# Antibody variants against a carrier domain-containing protein

Target, carrier domain-containing protein: MTGTANEAARTDRDLREEIELLVETATGRVVTVADLRAADGELDRAGVNSIGYINLMEVLEQRYDAVIDPEADPEHLYSVDSIVRFVRARLAEGGRA

Starting Fv, with heavy (HC) and light (LC) chains each numbered sequentially: VH: QVQLQESGPGLVKPSETLSLTCTVSGFSDRIFDLHWVRQAPGKGLEWLGVIASDGNAYYNTPFTSRLTISVDTSKNQFSLKLSSVTAADTAVYYCARSKLIQFDHWGQGTLVTVSS VL: EIVLTQSPDFQSVTPKEKVTITCRASQSVRSFLHWYQQKPDQSPKLLIKHAKTLESGIPSRFSGSGSGTDFTLTINSLEAEDAATYYCQQFRNFPITFGQGTKLEIK

Predicted complex (target, then binder):
Amino acid sequence: MTGTANEAARTDRDLREEIELLVETATGRVVTVADLRAADGELDRAGVNSIGYINLMEVLEQRYDAVIDPEADPEHLYSVDSIVRFVRARLAEGGRA
Amino acid sequence: QVQLQESGPGLVKPSETLSLTCTVSGFSDRIFDLHWVRQAPGKGLEWLGVIASDGNAYYNTPFTSRLTISVDTSKNQFSLKLSSVTAADTAVYYCARSKLIQFDHWGQGTLVTVSS
Amino acid sequence: EIVLTQSPDFQSVTPKEKVTITCRASQSVRSFLHWYQQKPDQSPKLLIKHAKTLESGIPSRFSGSGSGTDFTLTINSLEAEDAATYYCQQFRNFPITFGQGTKLEIK
Repeated sequence: MTGTANEAARTDRDLREEIELLVETATGRVVTVADLRAADGELDRAGVNSIGYINLMEVLEQRYDAVIDPEADPEHLYSVDSIVRFVRARLAEGGRA
Repeated sequence: QVQLQESGPGLVKPSETLSLTCTVSGFSDRIFDLHWVRQAPGKGLEWLGVIASDGNAYYNTPFTSRLTISVDTSKNQFSLKLSSVTAADTAVYYCARSKLIQFDHWGQGTLVTVSS
Repeated sequence: EIVLTQSPDFQSVTPKEKVTITCRASQSVRSFLHWYQQKPDQSPKLLIKHAKTLESGIPSRFSGSGSGTDFTLTINSLEAEDAATYYCQQFRNFPITFGQGTKLEIK
């Protein structure tokens, strides 16, 4: 019981840190992990530019083999938290979508 | 707040280079990217390209051989050069600042006419 | 390149009428679509971001819906000042593209 809740929380943190690094890399380090955290994970507040954002979207599709389903995806992928939720949901589905 | 102002010649002869400057003032946030968008008289919006403050740029496909977008961060100025212009390049030219490609701040636009 | 096709190109409308404008993408843009309003001789103005989110300062009579390839901009009770041209814009991929525009005129 307790181990399951602990493991789920740890998994989200590991994925969050991975996404934060992907954002930093996709922006050419113009936006750092520290910048993201200071902006509560909000990409626009952190200063993500258009080139970095498009690069990030490409990386997410390639790295997580994630095909976005427009009818099932209420997220706009504008924050680290929303990206984490999206990726986690896709991994739980076995990466089909 | 943030203000953008386009400047440059309103008349350019065919085959010459169209040159415009966008000056950004009232900047208080982190540096974001700047886009150029144009609109031929009576027509729709056409995206030309984007430049980030670090000099990285992406151009719309029809313009890759003729278009250069540059930035001078010491002057908060962004520039557009379009070479070998024709009458088809007659348009109102806008600079626009974006957050996550939301064009929330636009210059007033400057009409450039390409004519002999 | 993602092509955005708007419908209709032009519509003559009556004040207080509900107006619907559509935008269809040639491939999925998910929710990475914005709507702009442009009045004559003015710069475009951001209305709706991420398909559904109203920009600050925009009247609540404006709303957006859709995801993937089919999007709708709705004006629930048209006002005379809403006479303008409306554009959808995708930001899923470069190059950034706009729809061809929908012009609304007041009868």

All structures and binding effects described here are computed, not measured.

## LC F91V + LC F94Y

What happens when valine and tyrosine replace the CDR-L3 phenylalanines?

Result: Computed binding goes down, so the starting design remains the template. LC F91 rests against target Y53, and LC F94 against target S50, I51 and I54. The variant has no reliable pose, so disrupted packing is only an inference.

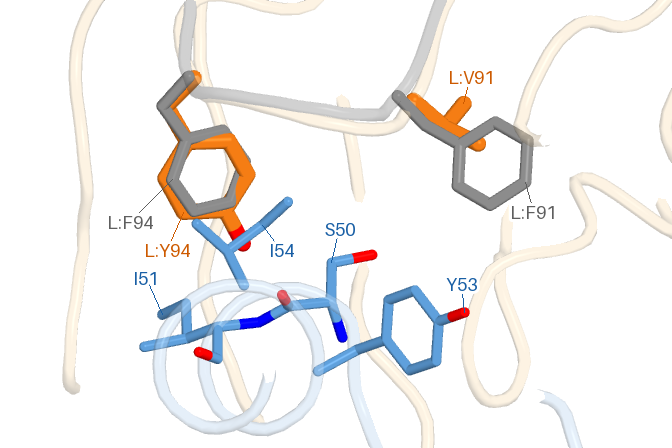
LC F91V + LC F94Y overlaid on the template's pose near target S50, I51, Y53 and I54, with old side chains gray, new ones orange and target residues blue. Dashes in these pictures mark polar contacts in a single prediction; some don't hold up in repeat predictions, and the text doesn't count them.

## HC F32L + HC D33E

How do leucine and a longer acid fare in CDR-H1?

Result: Computed binding goes up, and this variant becomes the template. HC F32 has no stable contact, whereas leucine meets target D44 and G47. Glutamate preserves aspartate's hydrogen bonds to the backbone and side chain of target S50. The added packing may outweigh lost contacts between HC H35 and target S50, and between HC L100 and target L43.

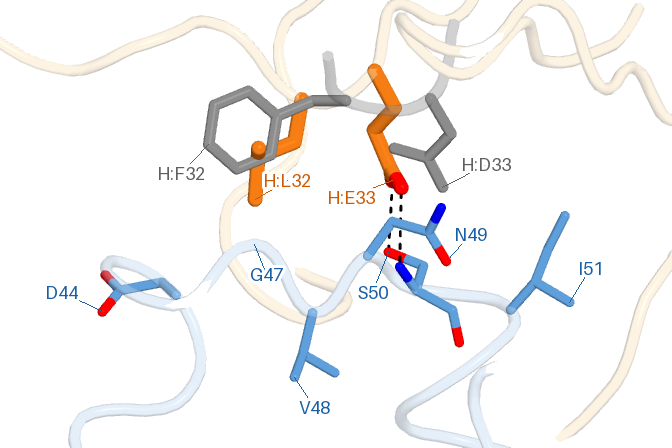
HC F32L + HC D33E beside target D44, G47, N49 and S50.

## HC I101Q + LC R30S

What do neutral polar residues do in CDR-H3 and CDR-L1?

Result: Computed binding goes up, and both substitutions carry forward. HC Q101 keeps packing against target S50 and Y53 and trades I54 for Y78, which now hydrogen-bonds to the HC L100 backbone instead of HC Q102. LC S30 touches target I68, replacing arginine's salt bridge to E61. Hydrogen bonds to target S50 are also lost, so the contacts leave the gain unclear.

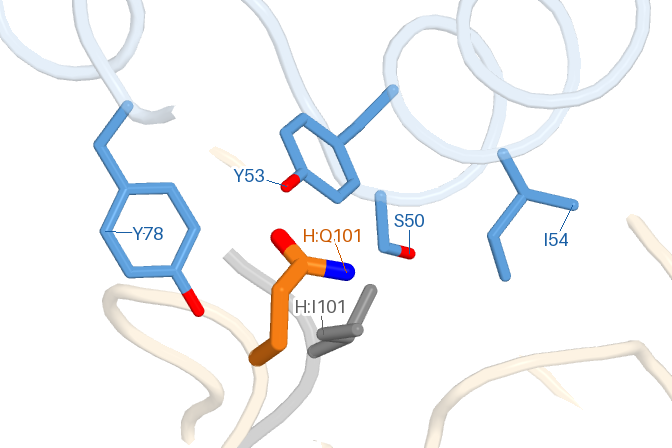
HC I101Q among target S50, Y53, I54 and Y78.

## HC E33S + HC D54F

What follows from replacing acids in CDR-H1 and CDR-H2?

Result: Computed binding goes down sharply. In the template, HC E33 hydrogen-bonds to target S50, while HC D54 bonds to target N49 and touches V30. Serine may be too short, and phenylalanine's ring cannot make such bonds, but no dependable pose confirms this.

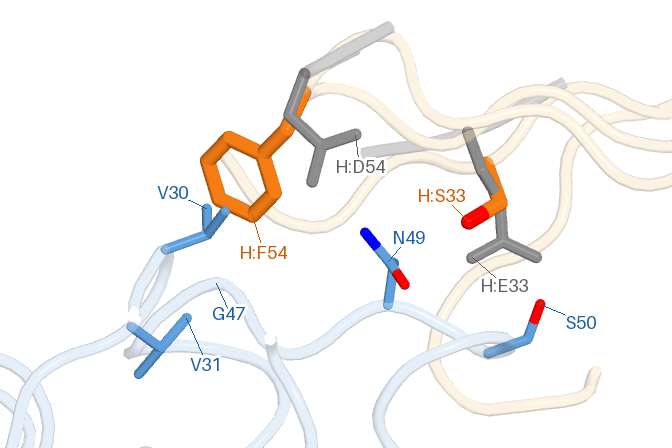
HC E33S + HC D54F overlaid on the template's pose near target V30, N49 and S50.

## HC A57M + LC H50S

How does a larger CDR-H2 residue combine with a smaller CDR-L2 one?

Result: Computed binding goes far down, and the pose changes. HC A57 only grazes target I51, but LC H50 lies against target H76 and Y78 and hydrogen-bonds to the latter. Neither replacement holds a steady contact, and losing histidine's polar ring is plausibly the larger cost.

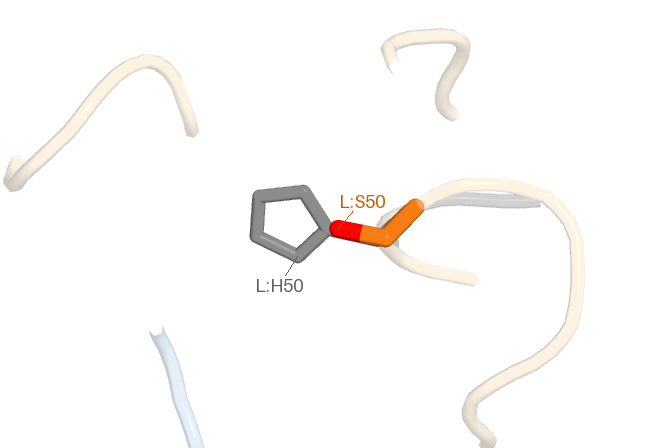
LC H50S, with the old binder overlaid on the new pose.

## LC F91Q + LC F94Y

What if CDR-L3 becomes more polar?

Result: Computed binding goes down steeply. Both phenylalanines contact target S50 and I54. In an altered pose, their replacements hydrogen-bond to S50 but leave I54, although LC Y94 retains target I51. The polar bonds apparently do not repay the lost hydrophobic packing.

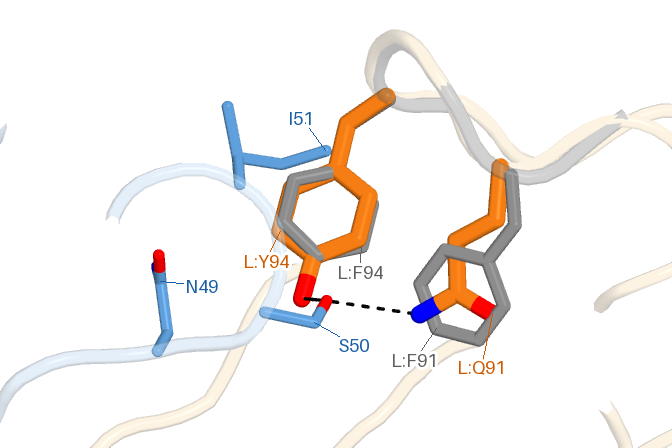
LC F91Q + LC F94Y near target N49, S50 and I51, with the old binder overlaid on the new pose.

## HC V50T + HC Q101E

What comes of a hydroxyl in CDR-H2 and a charge in CDR-H3?

Result: Computed binding goes down by a wide margin, with a different pose. Threonine loses valine's contact with target I51, and HC E101 meets target M57 instead of S50, Y53 and Y78. Shielding these more polar groups from water may make the original pose costly.

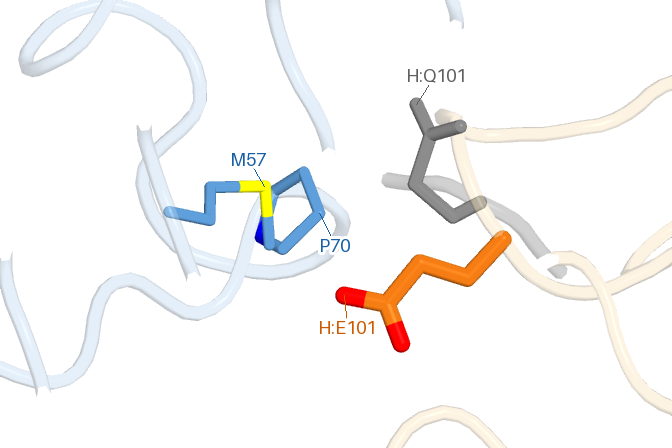
HC Q101E near target M57 and P70, with the old binder overlaid on the new pose.

## HC L32D + HC K99L

What if CDR-H1 gains an acid while CDR-H3 loses a base?

Result: Computed binding goes far down. HC L99 loses lysine's salt bridge to target D44, and HC D32 merely brushes target D44, V48 and N49 in place of leucine's firmer packing. Repulsion from D44 may contribute. New CDR-L1 contacts do not compensate.

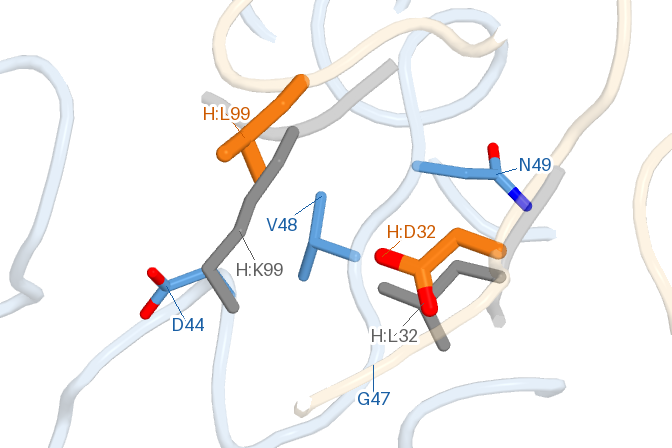
HC L32D + HC K99L beside target D44, G47, V48 and N49.

## LC S30D + LC F32Q

How does CDR-L1 respond to an acid and an amide?

Result: Computed binding holds about level, and the template stays. LC D30 touches target I68 as serine does. LC Q32 exchanges ring packing against target Y53 for a hydrogen bond to Y78, possibly an even trade.

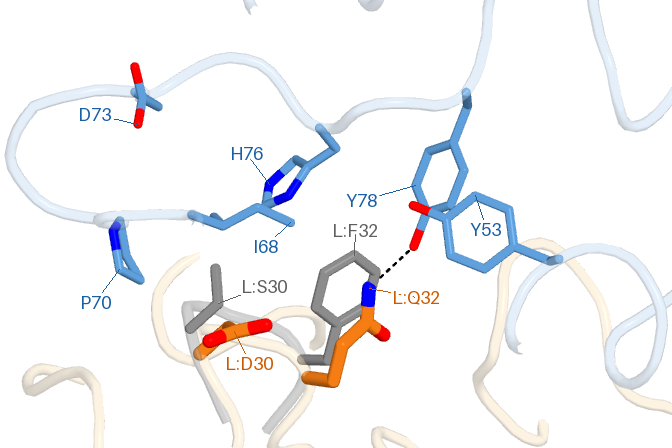
LC S30D + LC F32Q near target Y53, I68 and Y78.

## HC L32P + HC Q101F

What do proline in CDR-H1 and phenylalanine in CDR-H3 bring?

Result: Computed binding goes down. Proline gives up leucine's contacts with target D44 and G47 and scarcely reaches N49. HC F101 keeps glutamine's partners, but the HC L100 backbone loses its hydrogen bond to target Y78. Either loss could matter.

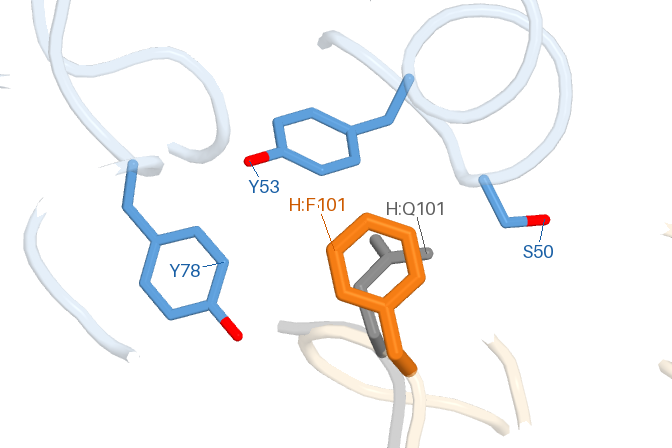
HC Q101F among target S50, Y53 and Y78.

## HC K99Y + LC H50V

What is the effect of tyrosine in CDR-H3 with valine in CDR-L2?

Result: Computed binding goes down sharply. HC Y99 still touches target D44 but cannot form a salt bridge. LC V50 meets target P74 instead of H76 and Y78, losing the hydrogen bond. Packing alone seems a poor substitute for these polar interactions.

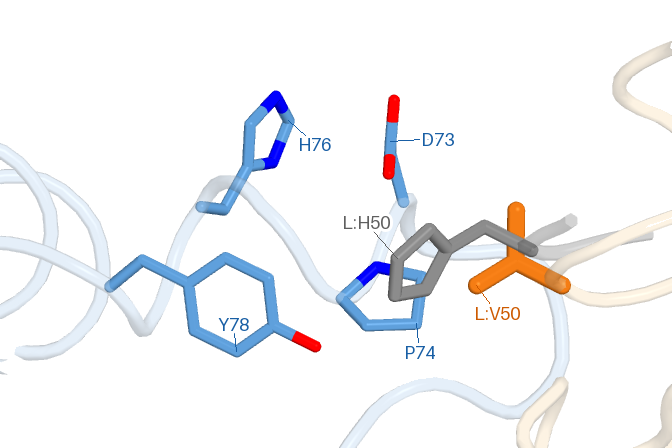
LC H50V near target D73, P74, H76 and Y78.

## HC E33D + HC Q101L

How does a shorter CDR-H1 acid pair with leucine in CDR-H3?

Result: Computed binding goes up, making this the template. HC D33 keeps the hydrogen bonds to target S50 and adds packing against N49. HC L101 leaves target Y53 and Y78 for I54, a plausible hydrophobic match, while still touching S50. HC S98 also regains its bond to target S50. Neither substitution can be credited alone.

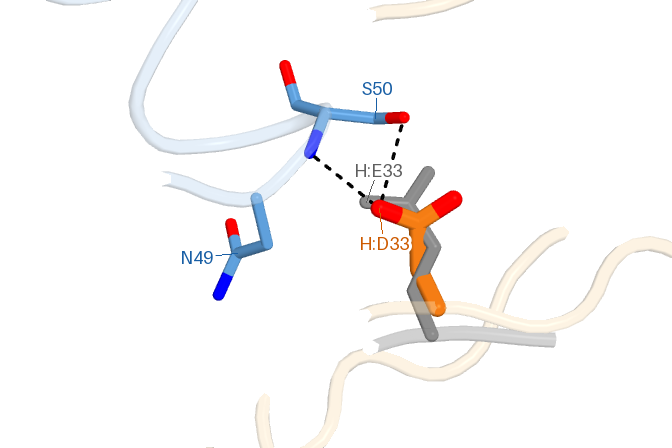
HC E33D beside target N49 and S50.

## LC S31Y + LC F91S

What if CDR-L1 gains a ring and CDR-L3 loses one?

Result: Computed binding goes down heavily. LC Y31 reaches target I68, A72, D73 and P74 and bonds to the D73 backbone, but forfeits serine's bond to D69. LC 91 makes only glancing contact either way. HC L100 leaves target D44 and V48, suggesting a disturbance that spreads across the interface.

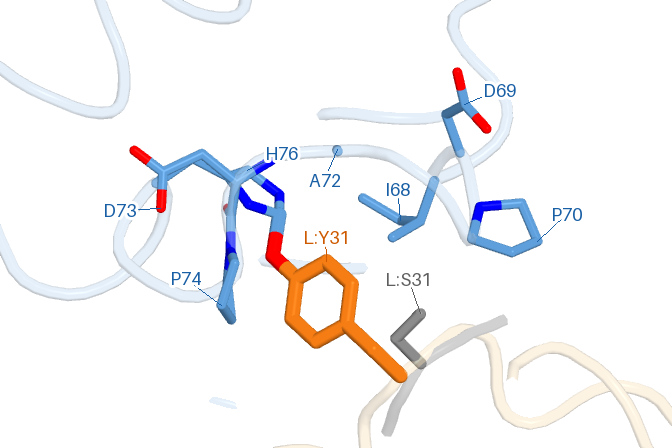
LC S31Y near target I68, D69, A72, D73 and P74.

## HC D33Y + HC L101Q

What happens with tyrosine in CDR-H1 and glutamine back in CDR-H3?

Result: Computed binding goes far down, and no reliable pose emerges. Glutamine is tolerated at HC 101 in an earlier template, so suspicion falls on tyrosine, whose bulk probably cannot reproduce aspartate's hydrogen bonding to target S50.

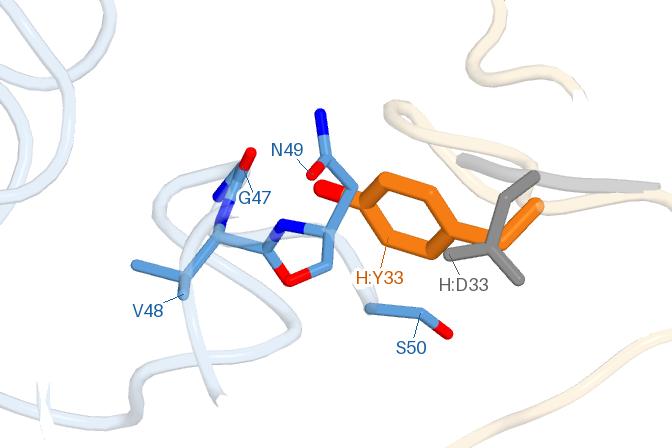
HC D33Y overlaid on the template's pose near target G47, V48, N49 and S50.

## HC D33Y + HC D54N

How does that tyrosine fare alongside an amide in CDR-H2?

Result: Again computed binding goes down steeply, leaving the pose uncertain. HC D54 only skims target V30 and N49 in this template, so losing the grip of HC D33 on target S50 is the likelier cause.

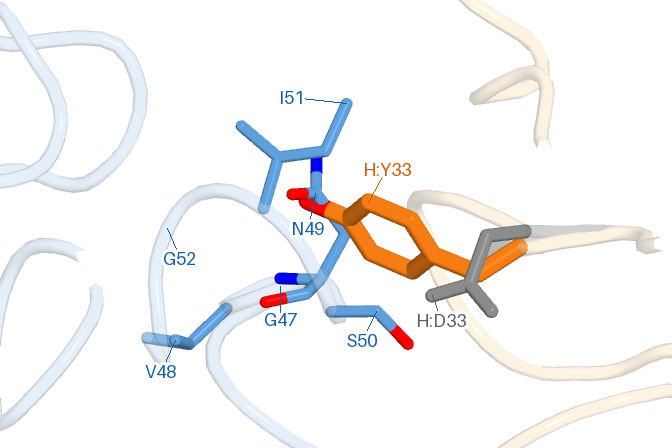
HC D33Y overlaid on the template's pose near target N49, S50, I51 and G52.

## HC D33N + HC D54S

What if small neutral residues replace those same aspartates?

Result: Computed binding goes down sharply, without a trustworthy pose. Asparagine is about aspartate's size, which suggests that charge matters beside target S50. The accompanying substitution prevents a firm attribution.

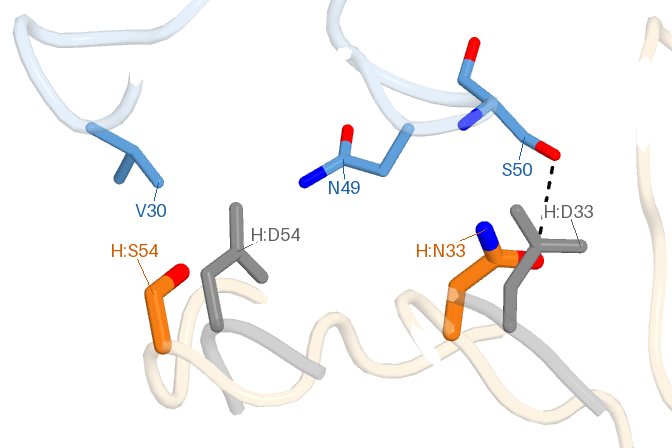
HC D33N + HC D54S near target V30, N49 and S50.

## LC T53Q + LC F94Y

What do a longer CDR-L2 side chain and a CDR-L3 hydroxyl change?

Result: Computed binding goes down. LC Q53 loses threonine's packing and hydrogen bond with target H76 and only grazes P70. LC Y94 keeps the ring's contacts and bonds to target S50, but HC S98 loses its own bond there, so the hydroxyl may add little.

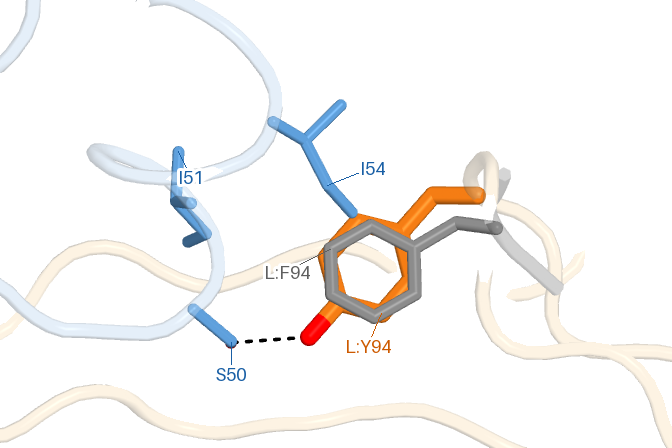
LC F94Y beside target S50, I51 and I54.

## LC F91N + LC F94L

How do asparagine and leucine compare with the CDR-L3 rings?

Result: Computed binding goes far down. LC 91 stays marginal in its contacts, while LC L94 retains target I54 but leaves S50 and I51. HC V50 also loses target I51, suggesting that the rings help seat both chains on this helix.

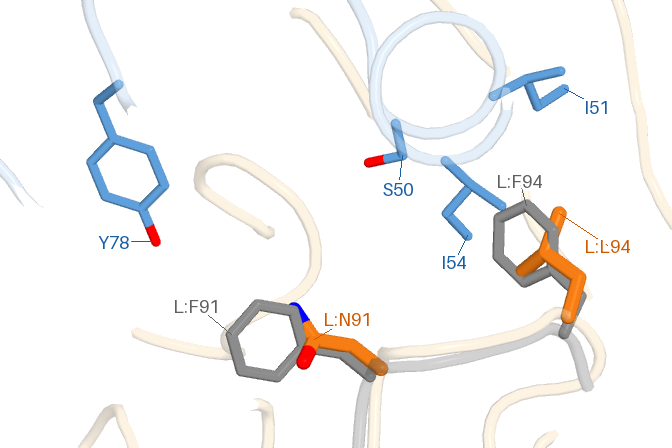
LC F91N + LC F94L near target S50, I51, I54 and Y78.

## HC F32L + HC I101L + LC R30S

Which design ranks highest overall?

The template produced by HC E33D + HC Q101L does, with computed binding far above the start and a confidently predicted interface. Its net substitutions are HC F32L + HC I101L + LC R30S.

Final design: VH: QVQLQESGPGLVKPSETLSLTCTVSGFSDRILDLHWVRQAPGKGLEWLGVIASDGNAYYNTPFTSRLTISVDTSKNQFSLKLSSVTAADTAVYYCARSKLLQFDHWGQGTLVTVSS VL: EIVLTQSPDFQSVTPKEKVTITCRASQSVSSFLHWYQQKPDQSPKLLIKHAKTLESGIPSRFSGSGSGTDFTLTINSLEAEDAATYYCQQFRNFPITFGQGTKLEIK

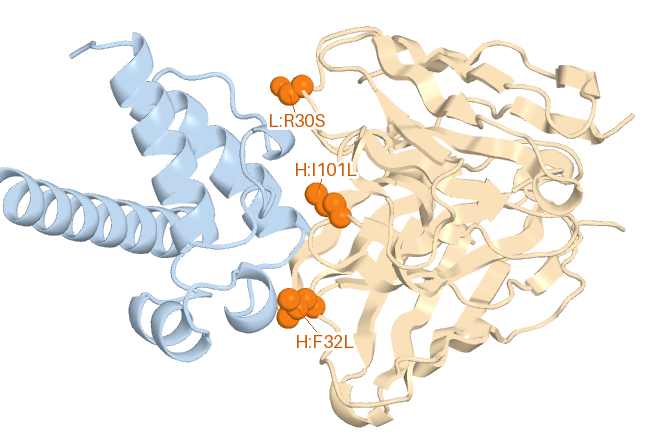
The final complex, with the target pale blue, the binder pale orange and side chains that differ from the start as orange spheres.

## What does this target want from a binder?

Substitutions come in pairs, so individual preferences are inferred. The predictions favor an acid at HC 33, aspartate or glutamate, to hydrogen-bond with target S50. Around it they favor hydrophobic packing: HC L32 against target D44, G47 and N49, and HC V50, HC L101 and LC F94 over target I51 and I54. LC F91 appears worth keeping despite little direct contact.

They also favor HC K99 near target D44, HC L100 against target Y53 and Y78, and polar residues at LC H50 and LC T53 to bond with target Y78 and H76. Small serines at LC 30 and 31 suit the loop around target I68 and D69.

The predictions disfavor variants that neutralize HC 33, remove the HC 99 charge, put an acid at HC 32 or HC 101, replace LC H50, or make the CDR-L3 phenylalanines smaller or more polar.